# A nanobody against a DUF2262 protein, variant by variant

The target is a DUF2262 domain-containing protein from Verrucomicrobiaceae.

Target sequence: MPPVPHSQIFEQFVWDNELPEWSTLDGVYRGHPENEIEVALVGDSERTLDWADFLQMSEAAWHLLMAHETRMLRDFATEIHHKHQAYFGDRWKRTSEDLLSELSLRLVCFYADGSAHLWYSGTAAFNHLDVDLGLDSDLRVTEVRFDG

Starting nanobody, numbered sequentially along the chain: QVQLVESGGGPVEAGGSLRLSCAASGRLNYRSALAWFRQAPGKEREFLSVLRWARGRTSIADSVKGRFTMSRDPAKITVYLQMNGLKPEDTAVYYCAAGEYKKGTLTLEPDDVDDWGQGTQVTVSS

Modelled complex:
């Protein structure tokens, strides 16, 4: 396995496969006051990867995402609320702000093409389903899914 | 608890191909892993592949690497096992399994599986 690259913001990196191009470099971000956030740099077997460059791009993307995360969720609050009502009906009257307060960011996946996924754990209001935001290479949300 | 429903098994001639599907429902989360196993008559269940749900990356057992490929469709919450170059030795019941993936591991151990599917029969004739 190649050496784990150094990061100023992520720590505890491990490889999850013997061949890095088919592997994930898994780490954590511990700067969040409420919980660790897992971070994954997801390999791409169709590309020759410079993992130091991939990490550097992911760190830059991380800063952009964390600076705008709340606004990003709010921009999709109506879609999240609509999907919640489609899953659970109107039994639990919730505002969009109530639902967003029930989500905790747990995992960020970065991909070699510059795209990403943000994984949120839901609480009882989501019957503990995860909410997953898919982002394109410009870090714009293109998909909202409920998982589990 | 995750409910798992396999499909796509059946008879196939040696050298042929099949694609198995496993539709999952229930509580997948960012640590969920989905895996394929098989069990030939009189043998123990054999690990074939695992997919870490949130990451979308797979690990394939050496015994079938190059012939079998695992993939997913997130919109359908479904994983697939594409099996090429099938041999009579691949005859088995194929099981989908779900559990939580541990950081830094390449497999999902049967004792760590939380939920099993019912299985689908694959029969490879010579």
């Amino acid at each position: 396995m190649p050496p784990v690259p150094h990061s100023q913001i992520f720590e505890q990196f491990v490889w999850d496969n013997e061949l890095p191009e088919w592997s994930t470099l898994d780490g954590v971000y511990r700067g969040h006051p409420e919980n660790e956030i897992e971070v994954a740099l997801v390999g791409d077997s169709e590309r020759t990867l410079d993992w130091a460059d991939f990490l550097q791009m992911s760190e830059a993307a991380w800063h952009l995402l964390m600076a705008h995360e709340t606004r990003m969720l709010r921009d999709f609050a109506t879609e999240i609320h609509h999907k919640h009502q489609a899953y659970f009906g109107d039994r639990w009257k919730r505002t969009s702000e109530d639902l967003l307060s029930e989500l905790s960011l747990r995992l960020v996946c970065f991909y070699a093409d510059g795209s990403a996924h943000l994984w949120y754990s839901g609480t009882a209001a989501f019957n503990h389903l995860d909410v997953d935001l898919g982002l394109d290479s410009d870090l714009r949300v293109t998909e909202v899914r409920f998982d589990g | 608890q995750v409910q798992l429903v396999e499909s796509g098994g059946g008879p196939v001639e040696a050298g042929g191909s099949l694609r198995l599907s496993c539709a999952a429902s229930g509580r997948l989360n960012y640590r969920s892993a989905l895996a394929w196993f098989r069990q030939a008559p009189g043998k123990e269940r054999e690990f074939l592949s695992v997919l870490r749900w949130a990451r979308g990356r797979t690990s394939i057992a050496d015994s079938v690497k190059g012939r079998f490929t695992m993939s997913r469709d997130p919109a359908k919450i479904t994983v697939y096992l594409q099996m090429n170059g099938l041999k009579p030795e691949d005859t088995a019941v194929y099981y989908c399994a779900a559990g939580e993936y541990k950081k830094g591991t390449l497999t999902l151990e049967p004792d760590d599986v939380d939920d099993w599917g019912q299985g689908t029969q694959v029969t490879v004739s010579s």

All structures and effects described here come from computer prediction, and none has been measured.

## 1. What do Y30T, W53K and K103S do together?

The variant is predicted to bind far worse than the starting design, and it cannot be placed reliably on the target. In the starting design, Y30 of CDR1 rests against the target's E38, R106, L107 and W119, and W53 of CDR2 also meets W119. K103 of CDR3 lies along the target's V14 and D26. Removing two aromatic rings and a long side chain probably strips away much of this contact, though no single substitution can be blamed.

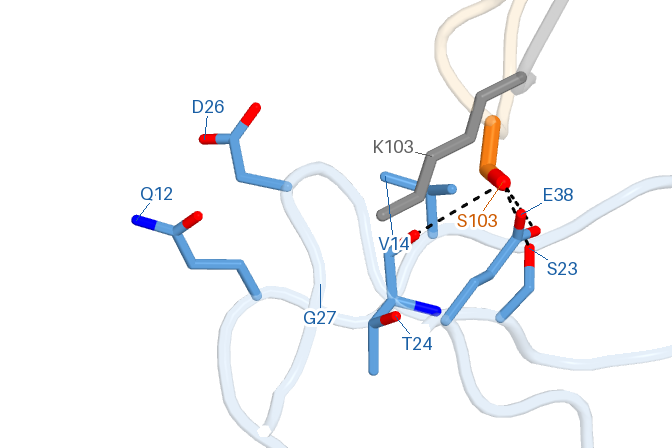
K103S near the target's V14 and D26, with the old side chain gray, the new one orange and target residues blue. Throughout, dashed lines are the polar contacts of just the one model drawn; only those that persist from model to model count as bonds in the text.

## 2. Is there room for A54W?

A54W is expected to reduce affinity sharply. A54, in CDR2, sets its methyl group against the target's W119, a strand residue. With tryptophan there, no dependable binding position emerges, which suggests that the large ring does not fit.

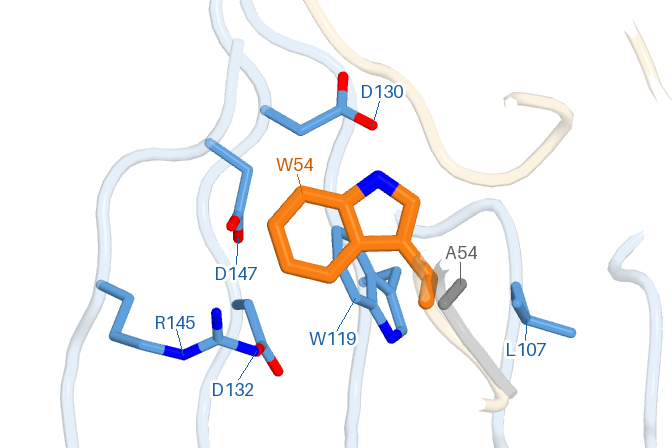
A54W laid onto the earlier design's pose, near the target's L107, W119 and D130.

## 3. How does A54L fare?

Predicted affinity is again far lower, and the arrangement of the complex is uncertain. Leucine is smaller than tryptophan and chemically suits a partner like the target's W119. The likely obstacle is therefore size, with even a medium side chain exceeding the space alanine occupies.

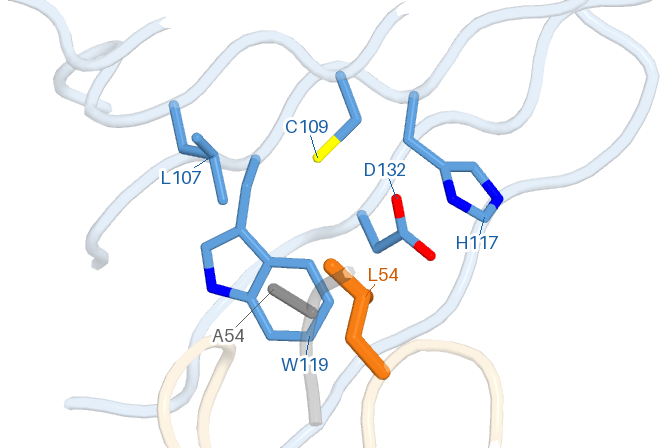
A54L near the target's L107, C109 and W119.

## 4. What happens with R27P?

Predicted affinity is essentially unchanged, so the starting design stays. R27 in CDR1 leans on H128 in a target loop, whereas proline makes no lasting contact. The arginine's contact seems to contribute little.

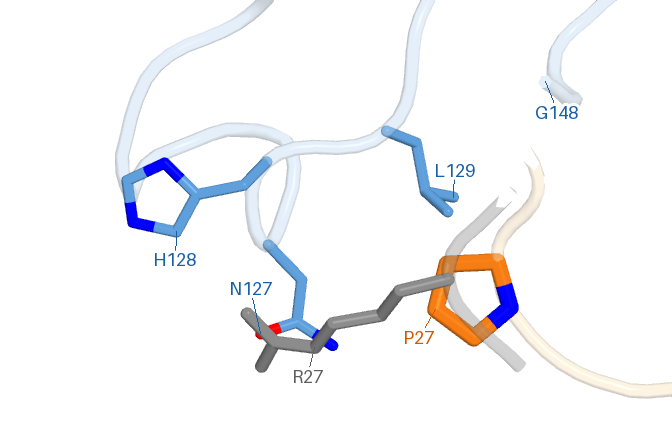
R27P near the target's N127 and H128.

## 5. What is the effect of N29Y, Y30L and L106I?

The predicted effect is strongly negative, leaving no trustworthy model of the complex. N29 in CDR1 only grazes the target's D130, and L106 in CDR3 lies against the loop residues D16 and N17. Y30 has the most to lose, since leucine may not span the target surface from E38 to W119 as the ring does. That makes Y30L a suspect, but the substitutions are not separated here.

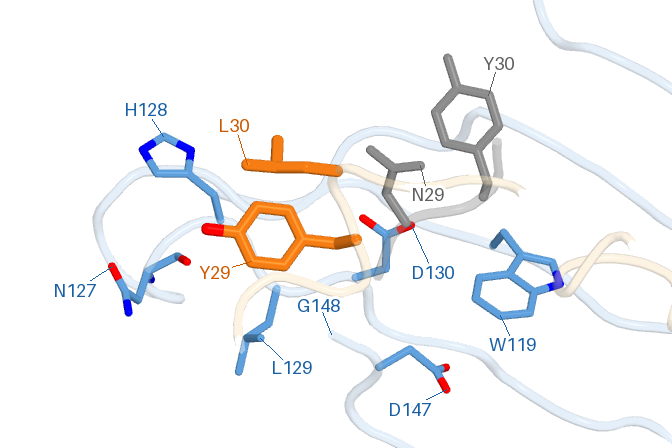
Y30L and N29Y laid onto the earlier design's pose, near the target's W119 and D130.

## 6. What does R52Y change?

R52Y is predicted to improve binding, and this variant becomes the best design so far. R52 in CDR2 forms salt bridges with the target's D16 and D26. Tyrosine gives these up and only brushes D16, but the nanobody's Y101, in CDR3, gains a hydrogen bond to D26.

The nanobody's R55 and K103 also attend D26, so R52 may have been one positive charge too many there. Removing it may also let Y101 reach the aspartate. A salt bridge in a model is not necessarily worth keeping.

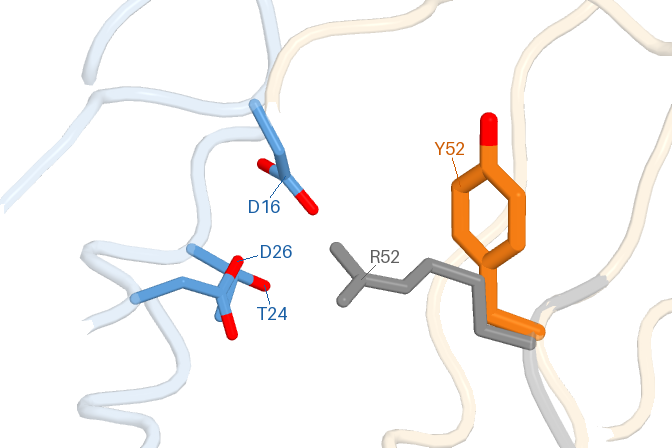
R52Y near the target's D16, T24 and D26.

## 7. Does L106Y make a difference?

The variant is predicted to bind about as well as the R52Y design and is not kept. In that design, L106 touches the target's N17 and E18. Tyrosine retains only N17, while the nanobody's R27 picks up contact with the target's N127. The ring appears to be tolerated beside this polar loop without offering an advantage.

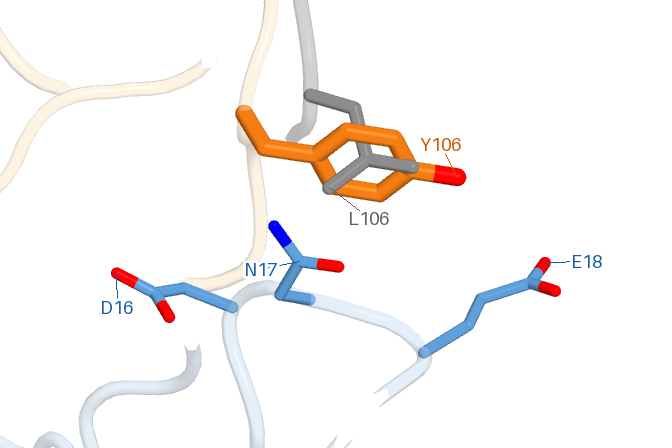
L106Y near the target's D16, N17 and E18.

## 8. How does K103R compare?

No real change in affinity is expected, and lysine stays. K103 hydrogen-bonds to the backbone of the target's Q12 and lies against V14 and D26. Arginine keeps that bond and adds bonds to the Q12 side chain and D26 backbone, but leaves V14. The nanobody's R57 meanwhile trades contact with the target's S23 for a hydrogen bond to T24. The gains and losses seem to cancel, and either long, positive side chain serves.

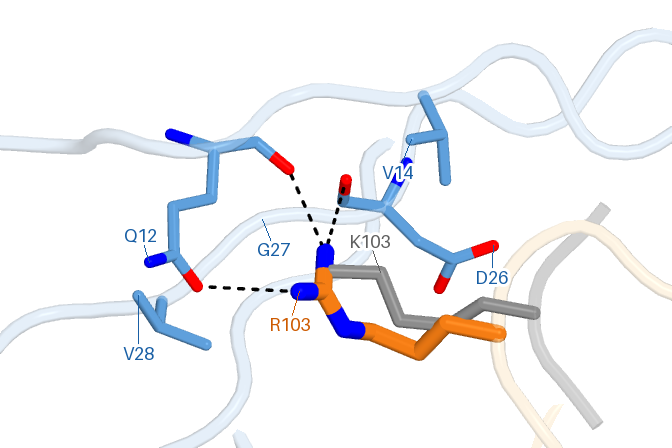
K103R near the target's Q12, V14 and D26.

## 9. What follows from R55Y, Y101T and L106V?

Together they are predicted to impair binding severely, and the nanobody finds no convincing position. R55 in CDR2 forms salt bridges with the target's D26 and E38 and rests on A40 and L107, all strand residues. Tyrosine cannot supply its charge, and threonine is probably too short to replace Y101's hydrogen bond to D26. Valine also shortens the side chain facing the target's N17 and E18. Any of these could contribute.

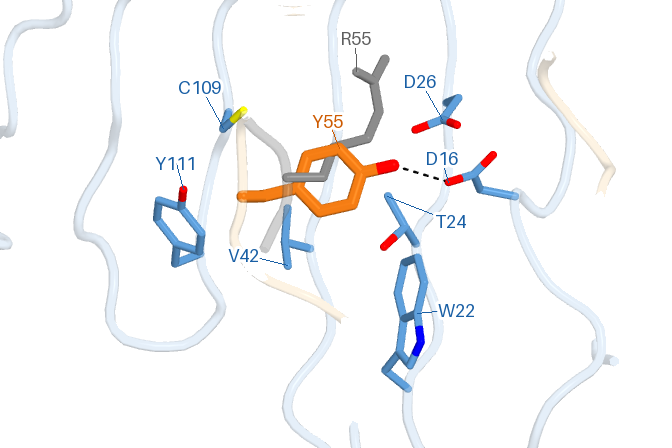
R55Y near the target's D26, V42 and Y111.

## 10. Where do R27P, Y52R and K103M lead?

Predicted affinity is lower than for the best design so far. P27 loses arginine's hydrogen bond to the target's N127 and barely reaches G148. M103 lies against the target's V14, D26, G27 and E38 but cannot make lysine's bond to the Q12 backbone.

The restored R52 regains a salt bridge with the target's D16, while Y101 loses its bond to D26. This mirrors variant 6 and fits the idea that R52 hinders Y101, although the other substitutions may share responsibility.

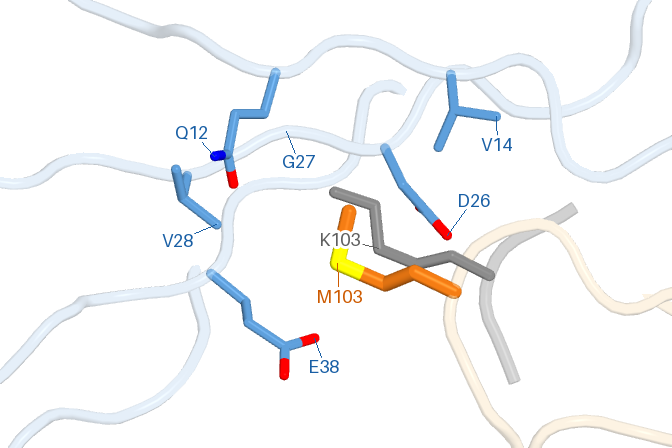
K103M near the target's V14, D26, G27 and E38.

## 11. What about Y52W, G104S and L106R?

This combination is expected to reduce affinity greatly, and its placement on the target is unreliable. Y52 and CDR3's G104 both sit lightly against the target loop around D16, and L106 meets N17 and E18. All three replacements are larger and might crowd that loop, even though arginine's charge would seem to suit E18. The contacts do not single out a cause.

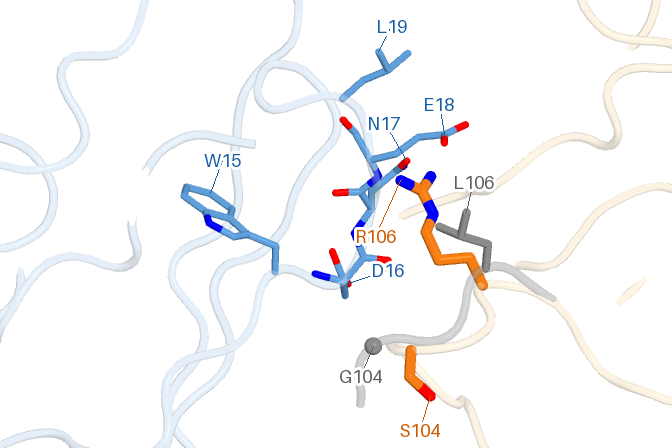
L106R and G104S laid onto the earlier design's pose, near the target's D16, N17 and E18.

## 12. Can Y30I stand in for the tyrosine?

With Y30I alone, the nanobody is predicted to bind much worse and has no well-defined position. Y30 covers the target's E38, R106, L107 and W119, and its backbone hydrogen-bonds to D130. Isoleucine is hydrophobic too, but shorter, branched and without a hydroxyl. The site apparently needs tyrosine's shape or reach, which also fits the results with threonine and leucine in variants 1 and 5.

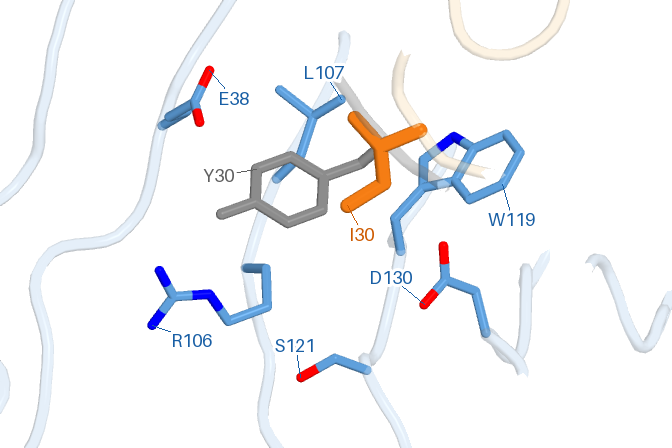
Y30I near the target's E38, R106, L107 and W119.

## 13. What does A54F do?

The predicted effect is strongly negative, and no credible complex results. Phenylalanine might in principle stack on the target's W119, which alanine touches. Yet tryptophan, leucine and phenylalanine each give the same result on their own, so the simplest inference is that this position needs a small side chain.

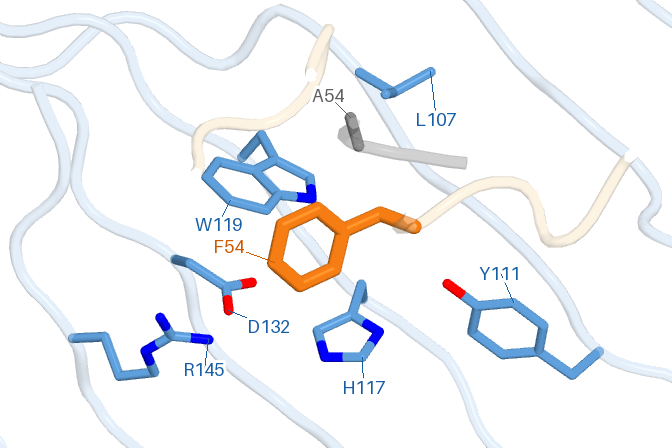
A54F near the target's L107, Y111 and W119.

## 14. How do R27K, R57N and L106I perform?

They are expected to enhance affinity, and all three are carried forward with R52Y as the best design so far. K27 keeps the hydrogen bond to the target's N127 and also settles against that residue. I106 meets the target's N17 and E18 just as leucine does.

The largest change in contacts is at position 57 in CDR2. Arginine lies along the target's W22, S23 and V42 and bonds to the W22 backbone, whereas asparagine hydrogen-bonds to D16 and T24. The backbone of the nanobody's R55 also gains a bond to the target's Y111. The shorter, neutral side chain may let CDR2 sit more snugly, but the credit belongs to the set.

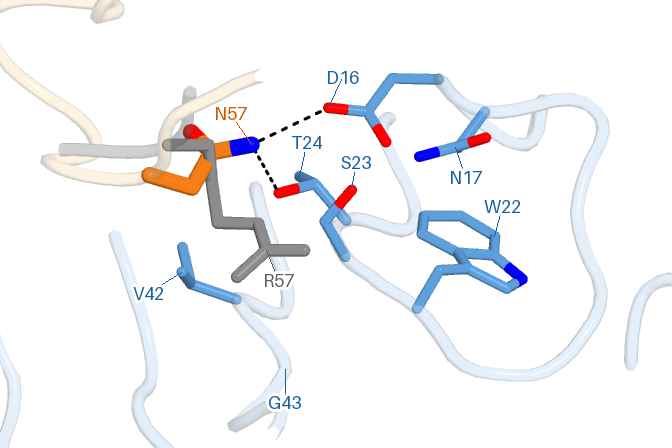
R57N near the target's D16, W22, T24 and V42.

## 15. What comes of N29R, G56R and K103Q?

Predicted affinity is lower, so these are not kept. R29 merely skims the target's D130, as asparagine does. R56 in CDR2 reaches the target's Y111, where glycine has no regular partner, and Y30 gains contact with E38. Q103 hydrogen-bonds to the target backbone at Q12 and D26 and still touches V14.

These contacts do not explain the decline. Losing the positive charge near the target's D26, or glycine's flexibility in CDR2, might play a part.

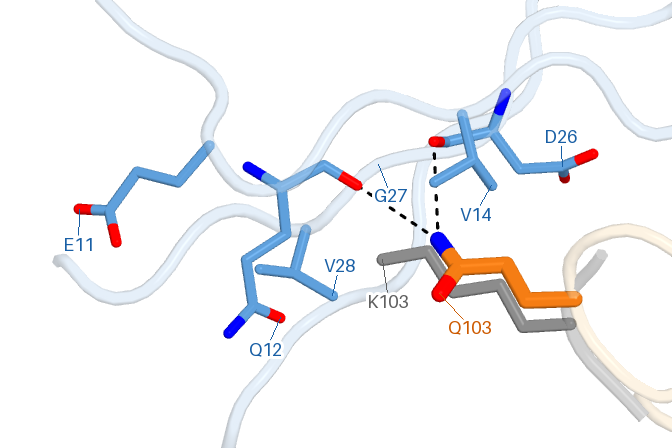
K103Q near the target's Q12, V14 and D26.

## 16. What is the result of N29S, K103Y and G104V?

The variant is predicted to bind worse and is set aside. S29 remains marginal at the target's D130, and V104 loses glycine's light touch on V14, W15 and D16. Y103 hydrogen-bonds to the target backbone at Q12, D26 and G27 and extends to E38, but leaves V14. Elsewhere, R55 loses contact with the target's L107, and Y101 its bond to D26. The bulkier CDR3 may gain local contacts at its neighbors' expense.

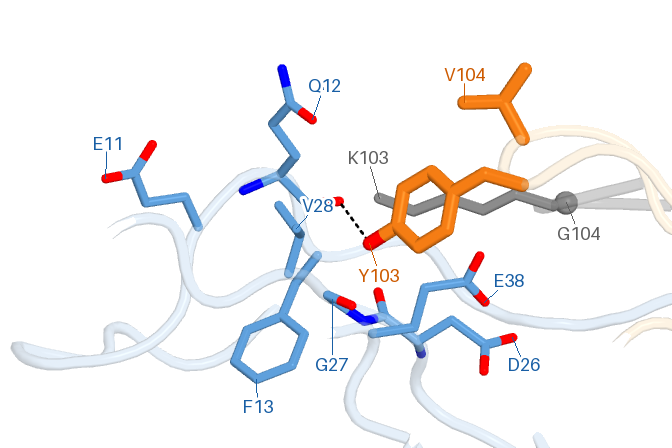
K103Y and G104V near the target's Q12, D26, G27 and E38.

## 17. How does L28F affect binding?

L28F is predicted to impair binding. L28 in CDR1 only just reaches D147 and G148 at the target's C-terminus. Phenylalanine sits more firmly on G148, and the framework residue P74 gains a backbone hydrogen bond to the target's R145. Neither accounts for the loss, although a terminal glycine offers a ring little to hold.

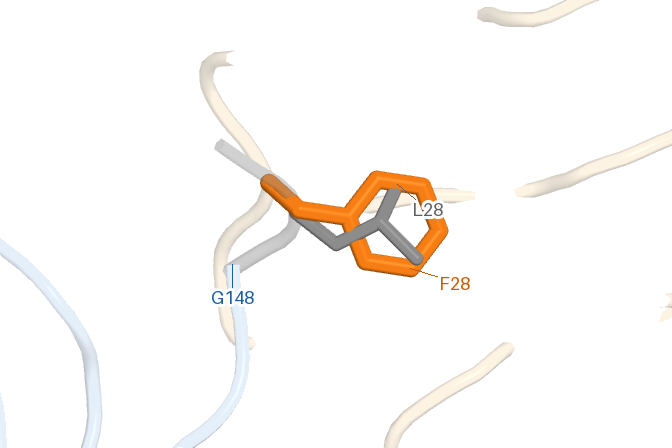
L28F beside the target's G148.

## 18. What happens with R55V?

Predicted affinity is far lower. Valine keeps the contact with the target's V42 and the backbone bond to Y111, but loses the salt bridges to D26 and E38 and the contacts with A40 and L107. The loss spreads as W53 leaves the target's W119, P74 leaves R145 and K103 releases the Q12 backbone. Arginine seems to anchor the interface by pairing a charged tip with a long nonpolar stem, a reading that also fits variant 9.

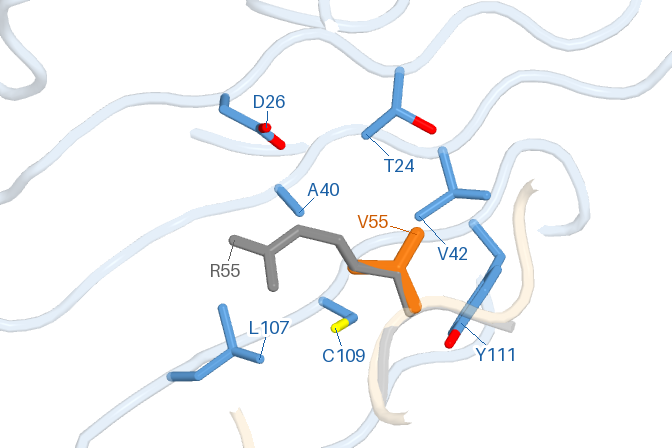
R55V near the target's D26, A40, V42 and L107.

## What does this target want from a binder?

The best design overall is variant 14, carrying R27K, R52Y, R57N and L106I. It is predicted to bind far better than the starting design, with moderate confidence in the modelled interface.

Final sequence: QVQLVESGGGPVEAGGSLRLSCAASGKLNYRSALAWFRQAPGKEREFLSVLYWARGNTSIADSVKGRFTMSRDPAKITVYLQMNGLKPEDTAVYYCAAGEYKKGTITLEPDDVDDWGQGTQVTVSS

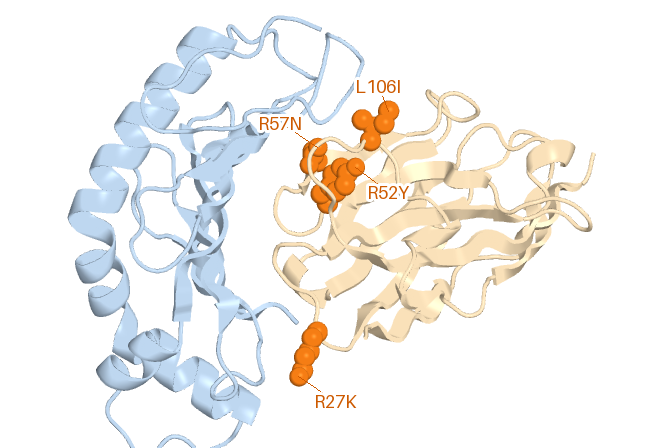
The final complex, with the target pale blue, the nanobody pale orange and side chains that differ from the start as orange spheres.

The predictions favor a core of Y30, A54 and R55 against the target's strands. Position 30 wants tyrosine over the target's R106, L107 and W119. Position 54 needs to stay small beside W119, which W53 also touches. Position 55 wants arginine to reach the target's D26 and E38, and the nanobody's R31 also pairs with E38.

Around that core, the predictions favor tyrosine over arginine at 52, with Y101 bonding to the target's D26, and lysine or arginine at 103. K27, N57 and I106 are favored as a group, with N57 bonding to the target's D16 and T24. Positions 27 and 106 appear fairly tolerant.

The changes to avoid are bulk at 54, phenylalanine at 28, and replacing Y30 or R55 with an aliphatic residue. Combinations that replace G56 or G104, or remove the charge at 103, also fare worse in the predictions. Extra contacts alone are a poor guide, because several variants gain them and still lose predicted affinity.